Scientist: The target is an RNA-binding protein from Burkholderiaceae, with this sequence: MNLLVWNLPQRCAARDVRRFLKEELGGYASDIEVHGAGTADAYATVKLATDVPYIGEAIAQKLCHQRFHDEPLRARASASADASTRLH

The starting design is a 65-residue minibinder: SMVSREEGERFVEELRKKARKSKKRGARAAVAIFLYLQAKFREGKLTADEFVKYLRDFDRIMRAS

Where do the two meet?

Colleague: Every structure and binding effect here is computed, and none is measured. The binder's second helix lies against a target helix carrying Ala58, Ile59 and Lys62. Its third helix covers target loops holding Gly27, Tyr28, Thr50 and Val52, while the connecting loop meets target Pro53 and Tyr54. Target Glu23 and Glu24 form an acidic edge.

Scientist: Binder Ile33, in helix 2, rests against target Tyr28, Ala58 and Ile59. If I introduce Ile33Trp, does binding go down?

Colleague: Yes, predicted binding drops sharply from the start. No reliable bound arrangement emerges. The indole is probably too large for that nonpolar recess.

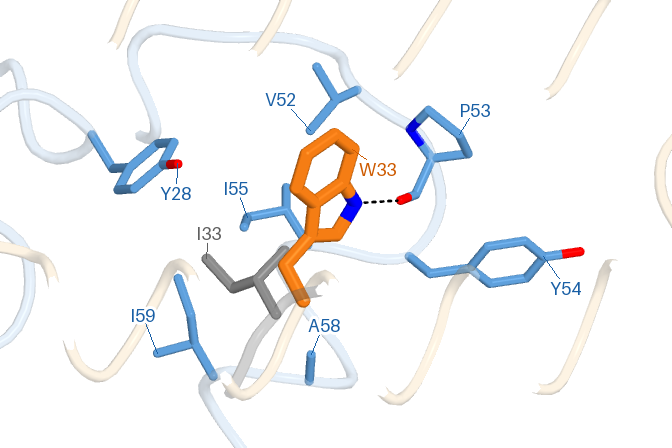
Ile33Trp is shown near target Tyr28, Ala58 and Ile59, with the old side chain gray, the new one orange and target residues blue. Here and below, any dashes link polar atoms that lie close in one sampled model; the description keeps to bonds found in a majority of the models.

Scientist: Binder loop residue Leu46 touches target Pro53 and Tyr54, and Phe58 in helix 3 touches target Tyr28. Does Leu46Lys/Phe58Met leave binding intact?

Colleague: No, it is predicted to impair binding severely, and the docking is uncertain. A charge replacing a nonpolar contact may be costly, though either mutation could be responsible.

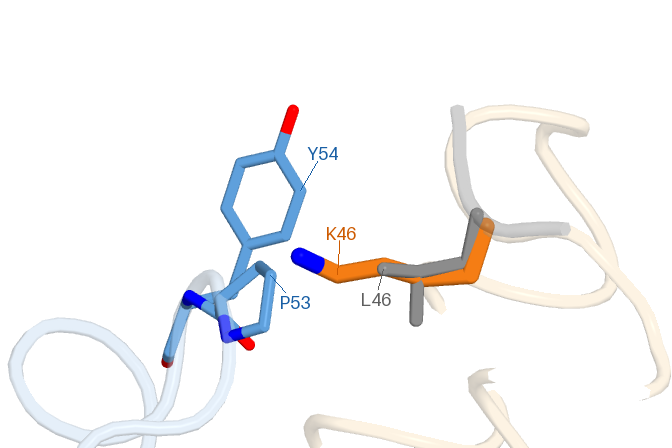
Leu46Lys is overlaid on the earlier pose, beside target Pro53 and Tyr54.

Scientist: Binder Ala29, in helix 2, sits against target Lys62. Does Ala29Tyr raise, lower or preserve binding?

Colleague: It lowers predicted binding. The binder cannot be placed with confidence, perhaps because a ring keeps the helix from approaching closely.

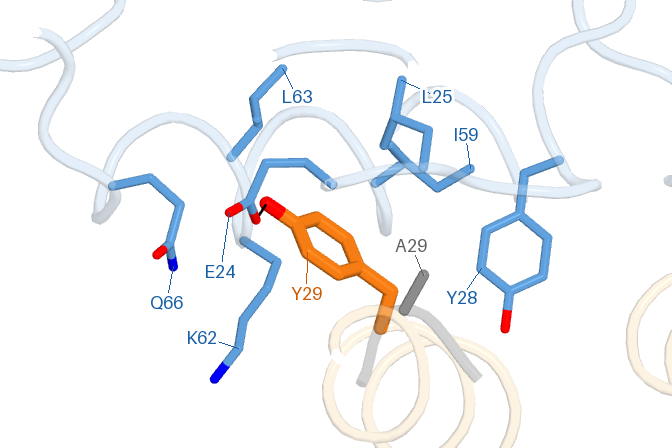
Ala29Tyr appears with target Leu25, Tyr28 and Lys62.

Scientist: Binder Leu37 in helix 2 and Lys45 in the loop both contact target Tyr54. Does Leu37Trp/Lys45Ile improve binding, or is it a liability?

Colleague: It's a predicted liability, with no dependable geometry to inspect. Tryptophan may crowd the target loop, but its effect cannot be separated from the isoleucine's.

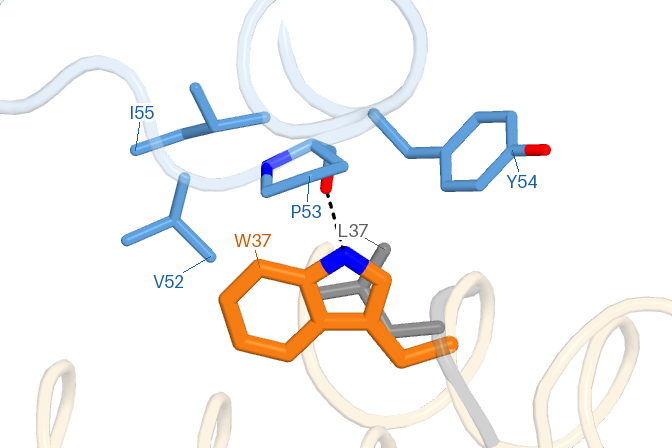
Leu37Trp is drawn beside target Pro53, Tyr54 and Ile55.

Scientist: Binder Arg28, in helix 2, grazes target Lys62, where binder Ala29 rests. Would Arg28Trp/Ala29Glu tighten or loosen the grip?

Colleague: Loosen it greatly, by prediction. The complex is poorly defined. Both mutations add bulk, and together they make the binder more negative near the target's acidic edge, which may contribute.

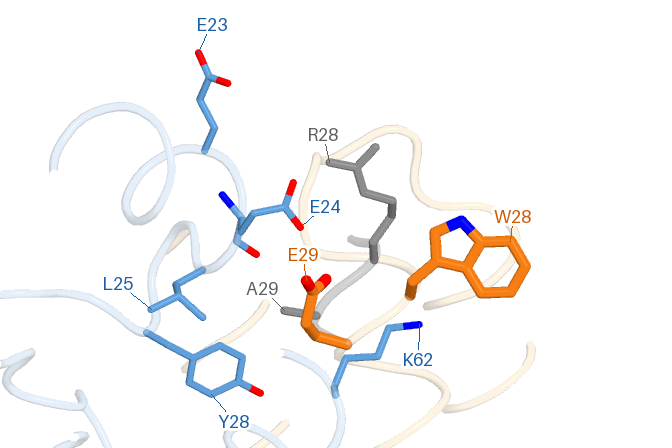
Arg28Trp/Ala29Glu is shown with target Glu23, Glu24 and Lys62.

Scientist: Back at binder Ile33, among target Tyr28, Ala58 and Ile59, does binding go down with Ile33Lys?

Colleague: Yes, computed binding falls steeply, and no convincing fit appears. Burying a charge is likely expensive. Taken with tryptophan, this suggests the position needs a nonpolar side chain of moderate size.

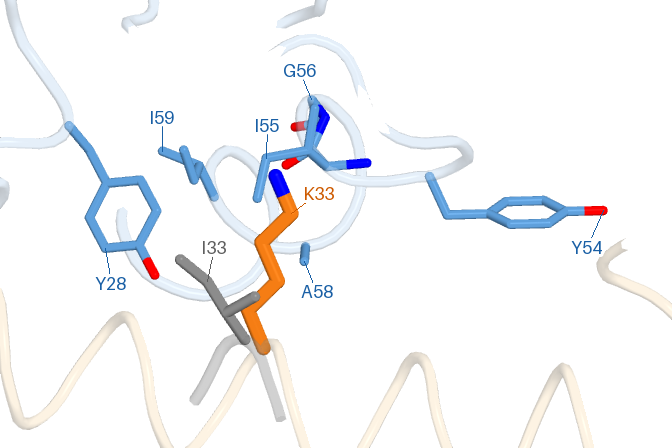
Ile33Lys is superimposed on the earlier pose, among target Tyr28, Ile55 and Ile59.

Scientist: Binder Ile61, in helix 3, lies on target Gly27, Tyr28 and Thr50, while binder Arg28 skims target Lys62. Does Arg28Tyr/Ile61Leu leave binding intact?

Colleague: No, modelled binding is much weaker, and the placement is unreliable. The lost charge or leucine's different branching could be the cause.

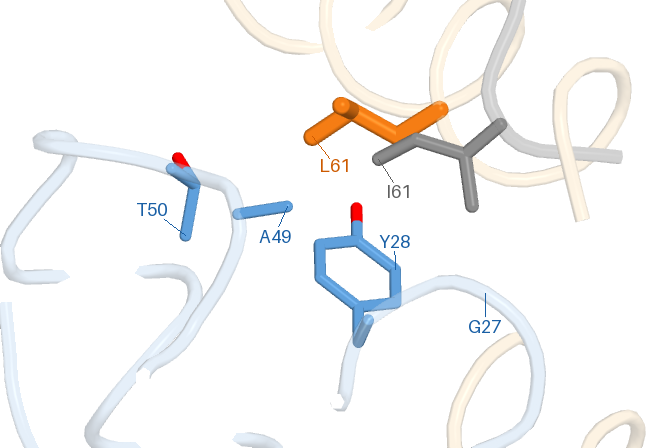
Ile61Leu appears beside target Gly27, Tyr28, Ala49 and Thr50.

Scientist: Binder Ala30, in helix 2, only just reaches target Tyr28. Does Ala30Lys raise, lower or preserve binding?

Colleague: It lowers predicted binding a great deal, leaving no trustworthy arrangement. Light contact need not mean spare room, and a long, charged side chain may not fit here.

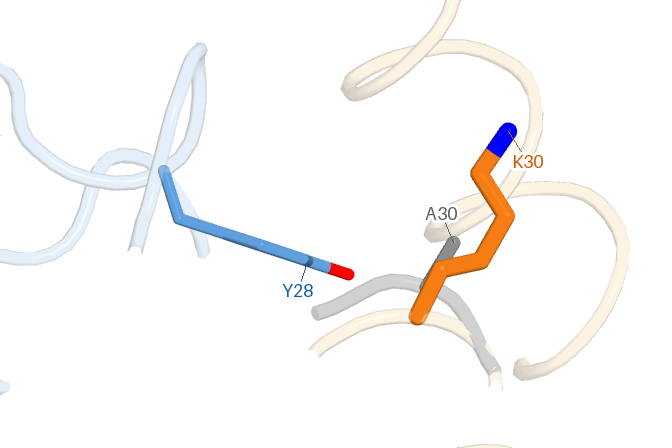
Ala30Lys is drawn with target Tyr28.

Scientist: Binder Leu37 touches target Tyr54, and binder Leu46 touches both that ring and target Pro53. Is Leu37Val/Leu46Met an improvement or a liability?

Colleague: It improves predicted binding and becomes the running best. Binder Val37 lightly brushes target Pro53, Ile55 and Ala58, and binder Met46 keeps the proline contact. Binder Ser65 gains a hydrogen bond to the target's Gly27 backbone, while binder Arg25 loses its salt bridge to target Glu23. The pair may let the helices settle better, though neither mutation earns the credit alone.

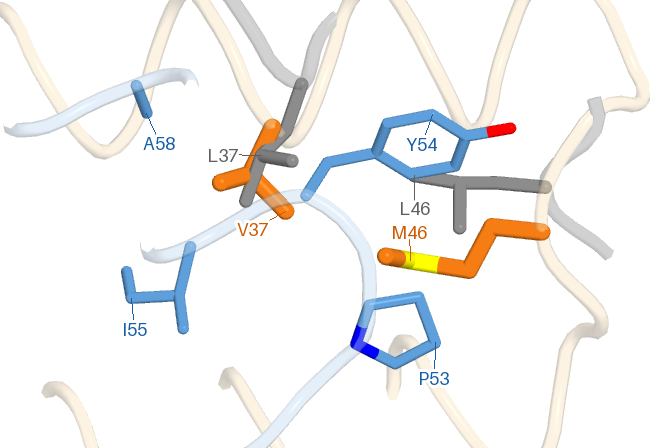
Leu37Val/Leu46Met is shown with target Pro53, Tyr54, Ile55 and Ala58.

Scientist: In that design, binder loop residue Arg25 lies against target Glu23 and Glu24, forming a salt bridge with the latter, and binder Val37 makes those light contacts. Would Arg25Lys/Val37Ile tighten or loosen the grip?

Colleague: Tighten it greatly, in the prediction, so both mutations join the running best. The binder shifts, its Lys25 skimming the region around target Glu23 and its Ile37 grazing target Pro53 and Tyr54. Binder Arg28 now pairs with target Glu24, and binder Ala29 gains target Leu25 and Tyr28. Binder Lys45 leaves target Tyr54, and binder Met46 and Glu50 leave target Pro53. Closer seating of helix 2 plausibly outweighs those losses.

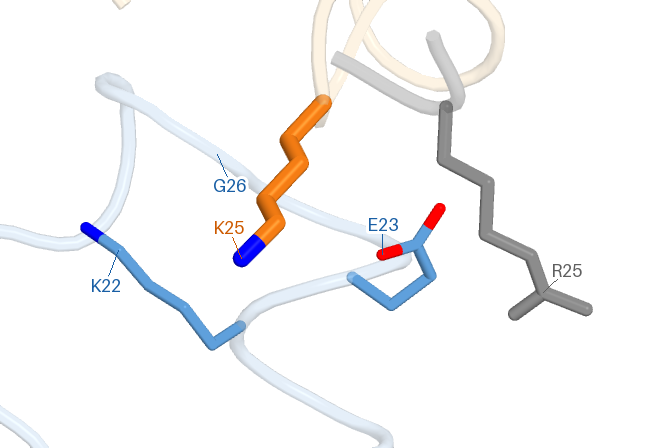
Arg25Lys appears near target Lys22, Glu23 and Gly26, with the old binder overlaid on the new pose.

Scientist: Binder Met46 now touches target Tyr54. Binder Phe58 contacts target Tyr28, Thr50, Val52 and Ile55, with a backbone hydrogen bond to that Tyr28. If I introduce Met46Leu/Phe58Tyr, does binding go down?

Colleague: Yes, it is expected to fall far below the running best. Binder Leu46 touches target Pro53 and Tyr54, but binder Tyr58 scarcely reaches target Tyr28, and the recently gained contacts of binder Arg28 and Ala29 disappear. The added hydroxyl may suit this mostly nonpolar patch poorly, although the mutations aren't separated.

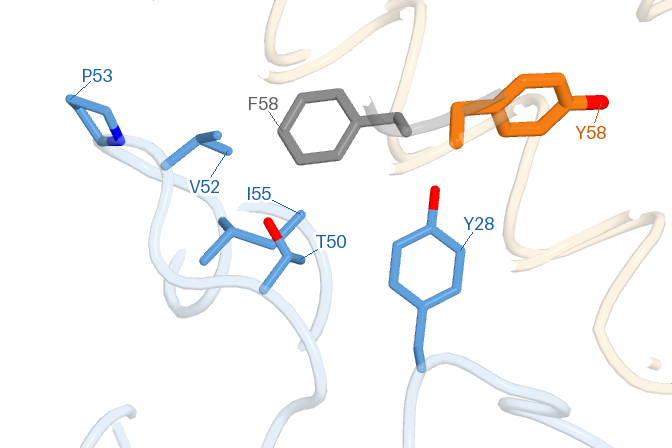
Phe58Tyr is drawn among target Tyr28, Thr50, Val52 and Ile55.

Scientist: Binder Arg28 pairs with target Glu24, close to the like charge of target Lys62. Binder Lys40, in helix 2, lies on target Tyr54. Does Arg28Lys/Lys40Ile leave binding intact?

Colleague: No, predicted binding suffers badly. Binder Ile40 still meets the tyrosine, but binder Lys28 has no stable partner, and binder Ala29 and Ala30 lose target Tyr28. Arginine's reach and forked tip may matter beyond its charge, though the isoleucine could contribute.

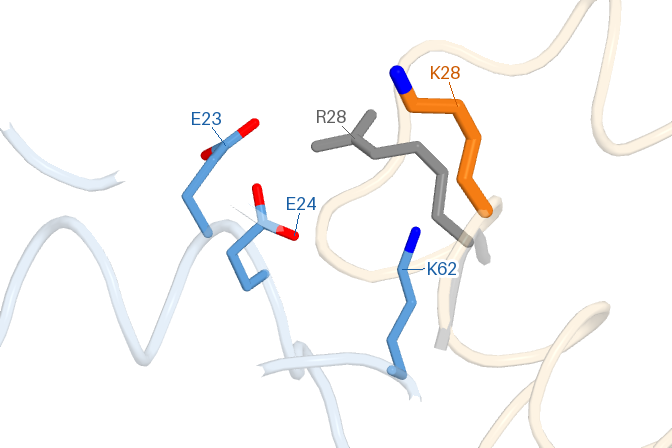
Arg28Lys is shown with target Glu23, Glu24 and Lys62.

Scientist: Binder Ile37 only brushes target Pro53 and Tyr54. Does Ile37Leu raise, lower or preserve binding?

Colleague: It lowers computed binding. Leucine settles against target Tyr54, but binder Ile33 loses target Ala58, and binder Asp57 loses target Val52. A firmer local contact apparently comes at the expense of the wider fit.

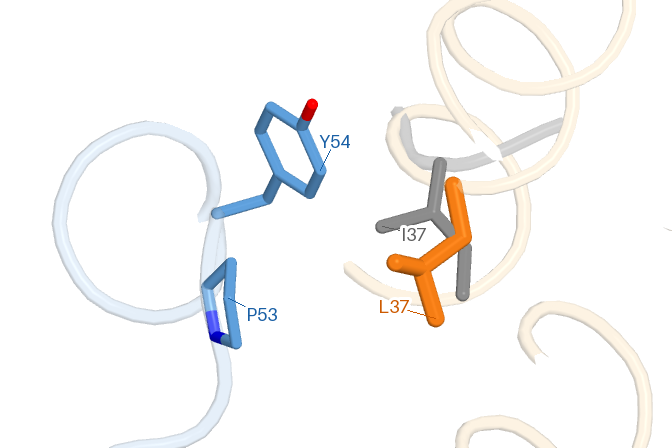
Ile37Leu appears beside target Pro53 and Tyr54.

Scientist: Binder Phe58 still spans target Tyr28, Thr50, Val52 and Ile55. Does Phe58Val improve binding, or is it a liability?

Colleague: It improves modelled binding and is carried into the running best. Valine keeps the backbone hydrogen bond and the contacts with target Tyr28 and Val52. Binder Ile33 gains target Ile55, although binder Tyr36 loses a hydrogen bond to target Glu57 and binder Met62 leaves target Tyr28. A compact nonpolar residue may let its neighbours close in.

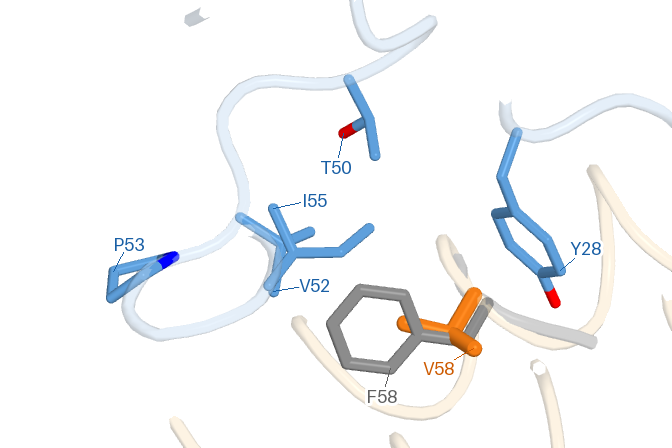
Phe58Val is drawn with target Tyr28, Thr50, Val52 and Ile55.

Scientist: Binder loop residue Gly26 lightly touches the stretch around target Glu24, and binder Ala29 nestles among target Leu25, Tyr28 and Lys62. Would Gly26Met/Ala29Gly tighten or loosen the grip?

Colleague: The prediction is a far looser grip, with no clear docking. Methionine may crowd the loop, while glycine removes a contacting methyl group and tends to destabilize helices.

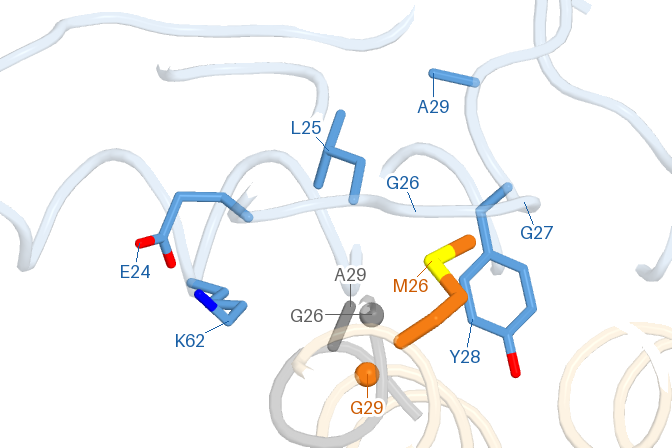
Gly26Met/Ala29Gly is overlaid on the earlier pose, near target Glu24, Leu25, Tyr28 and Lys62.

Scientist: Binder Lys40 lies along target Tyr54. If I introduce Lys40Arg, does binding go down?

Colleague: No, predicted binding holds about steady, and the running best keeps lysine. Arginine touches the same ring, so either long side chain seems to serve.

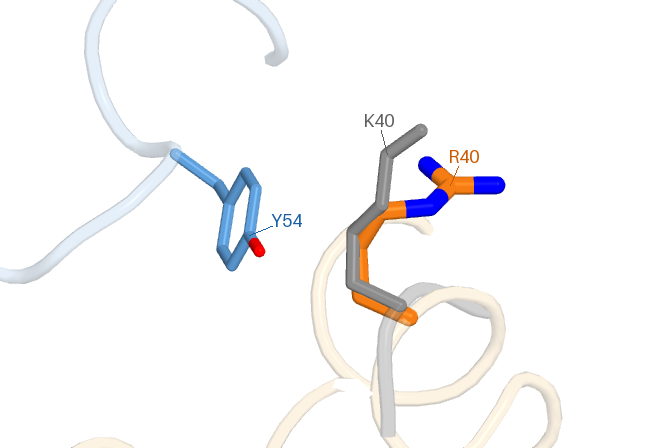
Lys40Arg is shown beside target Tyr54.

Scientist: Binder Val58 contacts target Tyr28 and Val52, and binder Ile61 covers target Gly27, Tyr28, Ala49 and Thr50. Does Val58Glu/Ile61Val leave binding intact?

Colleague: No, it is expected to impair binding heavily, and the binder's position is unresolved. Burying a carboxylate while trimming a neighbouring nonpolar side chain probably undermines this patch.

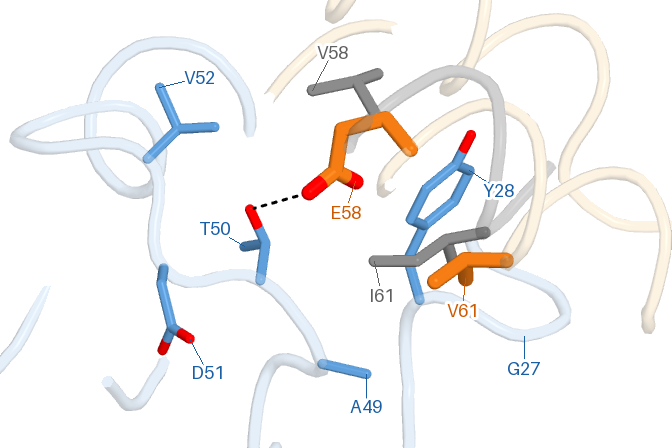
Val58Glu/Ile61Val appears with target Gly27, Tyr28, Thr50 and Val52.

Scientist: Binder Ile37 grazes target Val52, Pro53 and Tyr54. The binder's own Tyr54, in helix 3, rests on target Val52 and Pro53. Does Ile37Gln/Tyr54Leu raise, lower or preserve binding?

Colleague: It lowers predicted binding sharply, with no credible complex. Adding a polar amide and removing an aromatic ring may each spoil the fit around that loop.

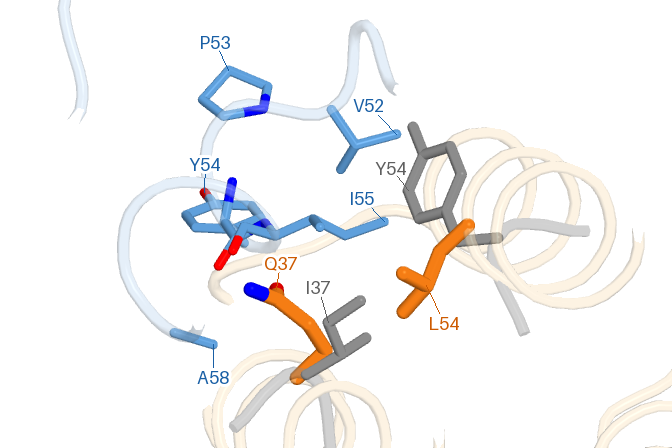
Ile37Gln/Tyr54Leu is drawn near target Val52, Pro53 and Tyr54.

Scientist: Which design ranks highest overall?

Colleague: The one carrying Arg25Lys/Leu37Ile/Leu46Met/Phe58Val. It is predicted to bind far better than the start, and its interface is modelled with confidence. Its sequence is: SMVSREEGERFVEELRKKARKSKKKGARAAVAIFLYIQAKFREGKMTADEFVKYLRDVDRIMRAS

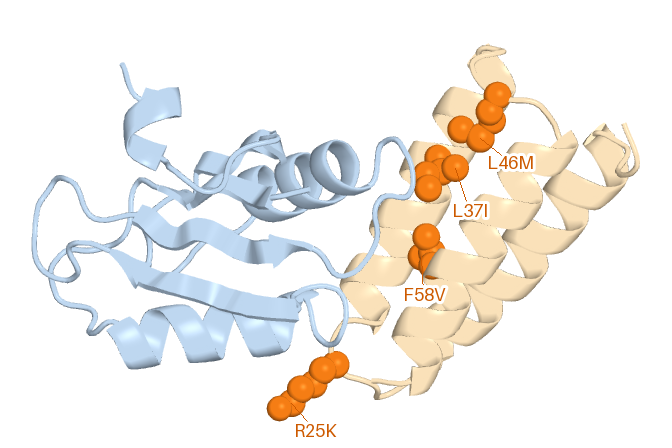
The whole final complex is shown with the target pale blue, the binder pale orange and side chains that differ from the start as orange spheres.

Scientist: So what does this target want from a binder?

Colleague: The predictions favor a close, nonpolar fit around target Tyr28 and the helix bearing target Ile55, Ala58 and Ile59. On the binder, that means alanines at 29 and 30, isoleucines at 33 and 61, and valine over phenylalanine at 58. Binder Tyr36 extends the cover along that helix, and binder Tyr54 covers target Val52 and Pro53. Near target Tyr54, they favor isoleucine over leucine at binder position 37 and accept lysine or arginine at 40.

Polar contacts line the rim: binder Arg28 pairs with target Glu24, binder Asp57 hydrogen-bonds to target Thr50, and binder Ser65 to the target's Gly27 backbone. The preferences at binder positions 25, 28, 46, 54 and 61 are less certain, because those change only in pairs.

The predictions disfavor bulky rings at binder positions 29 and 33, lysine at 30 or 33, and probably polar groups at 37 or 58. Above all, they favor side chains that let both helices seat closely, even when those side chains touch less of the target themselves.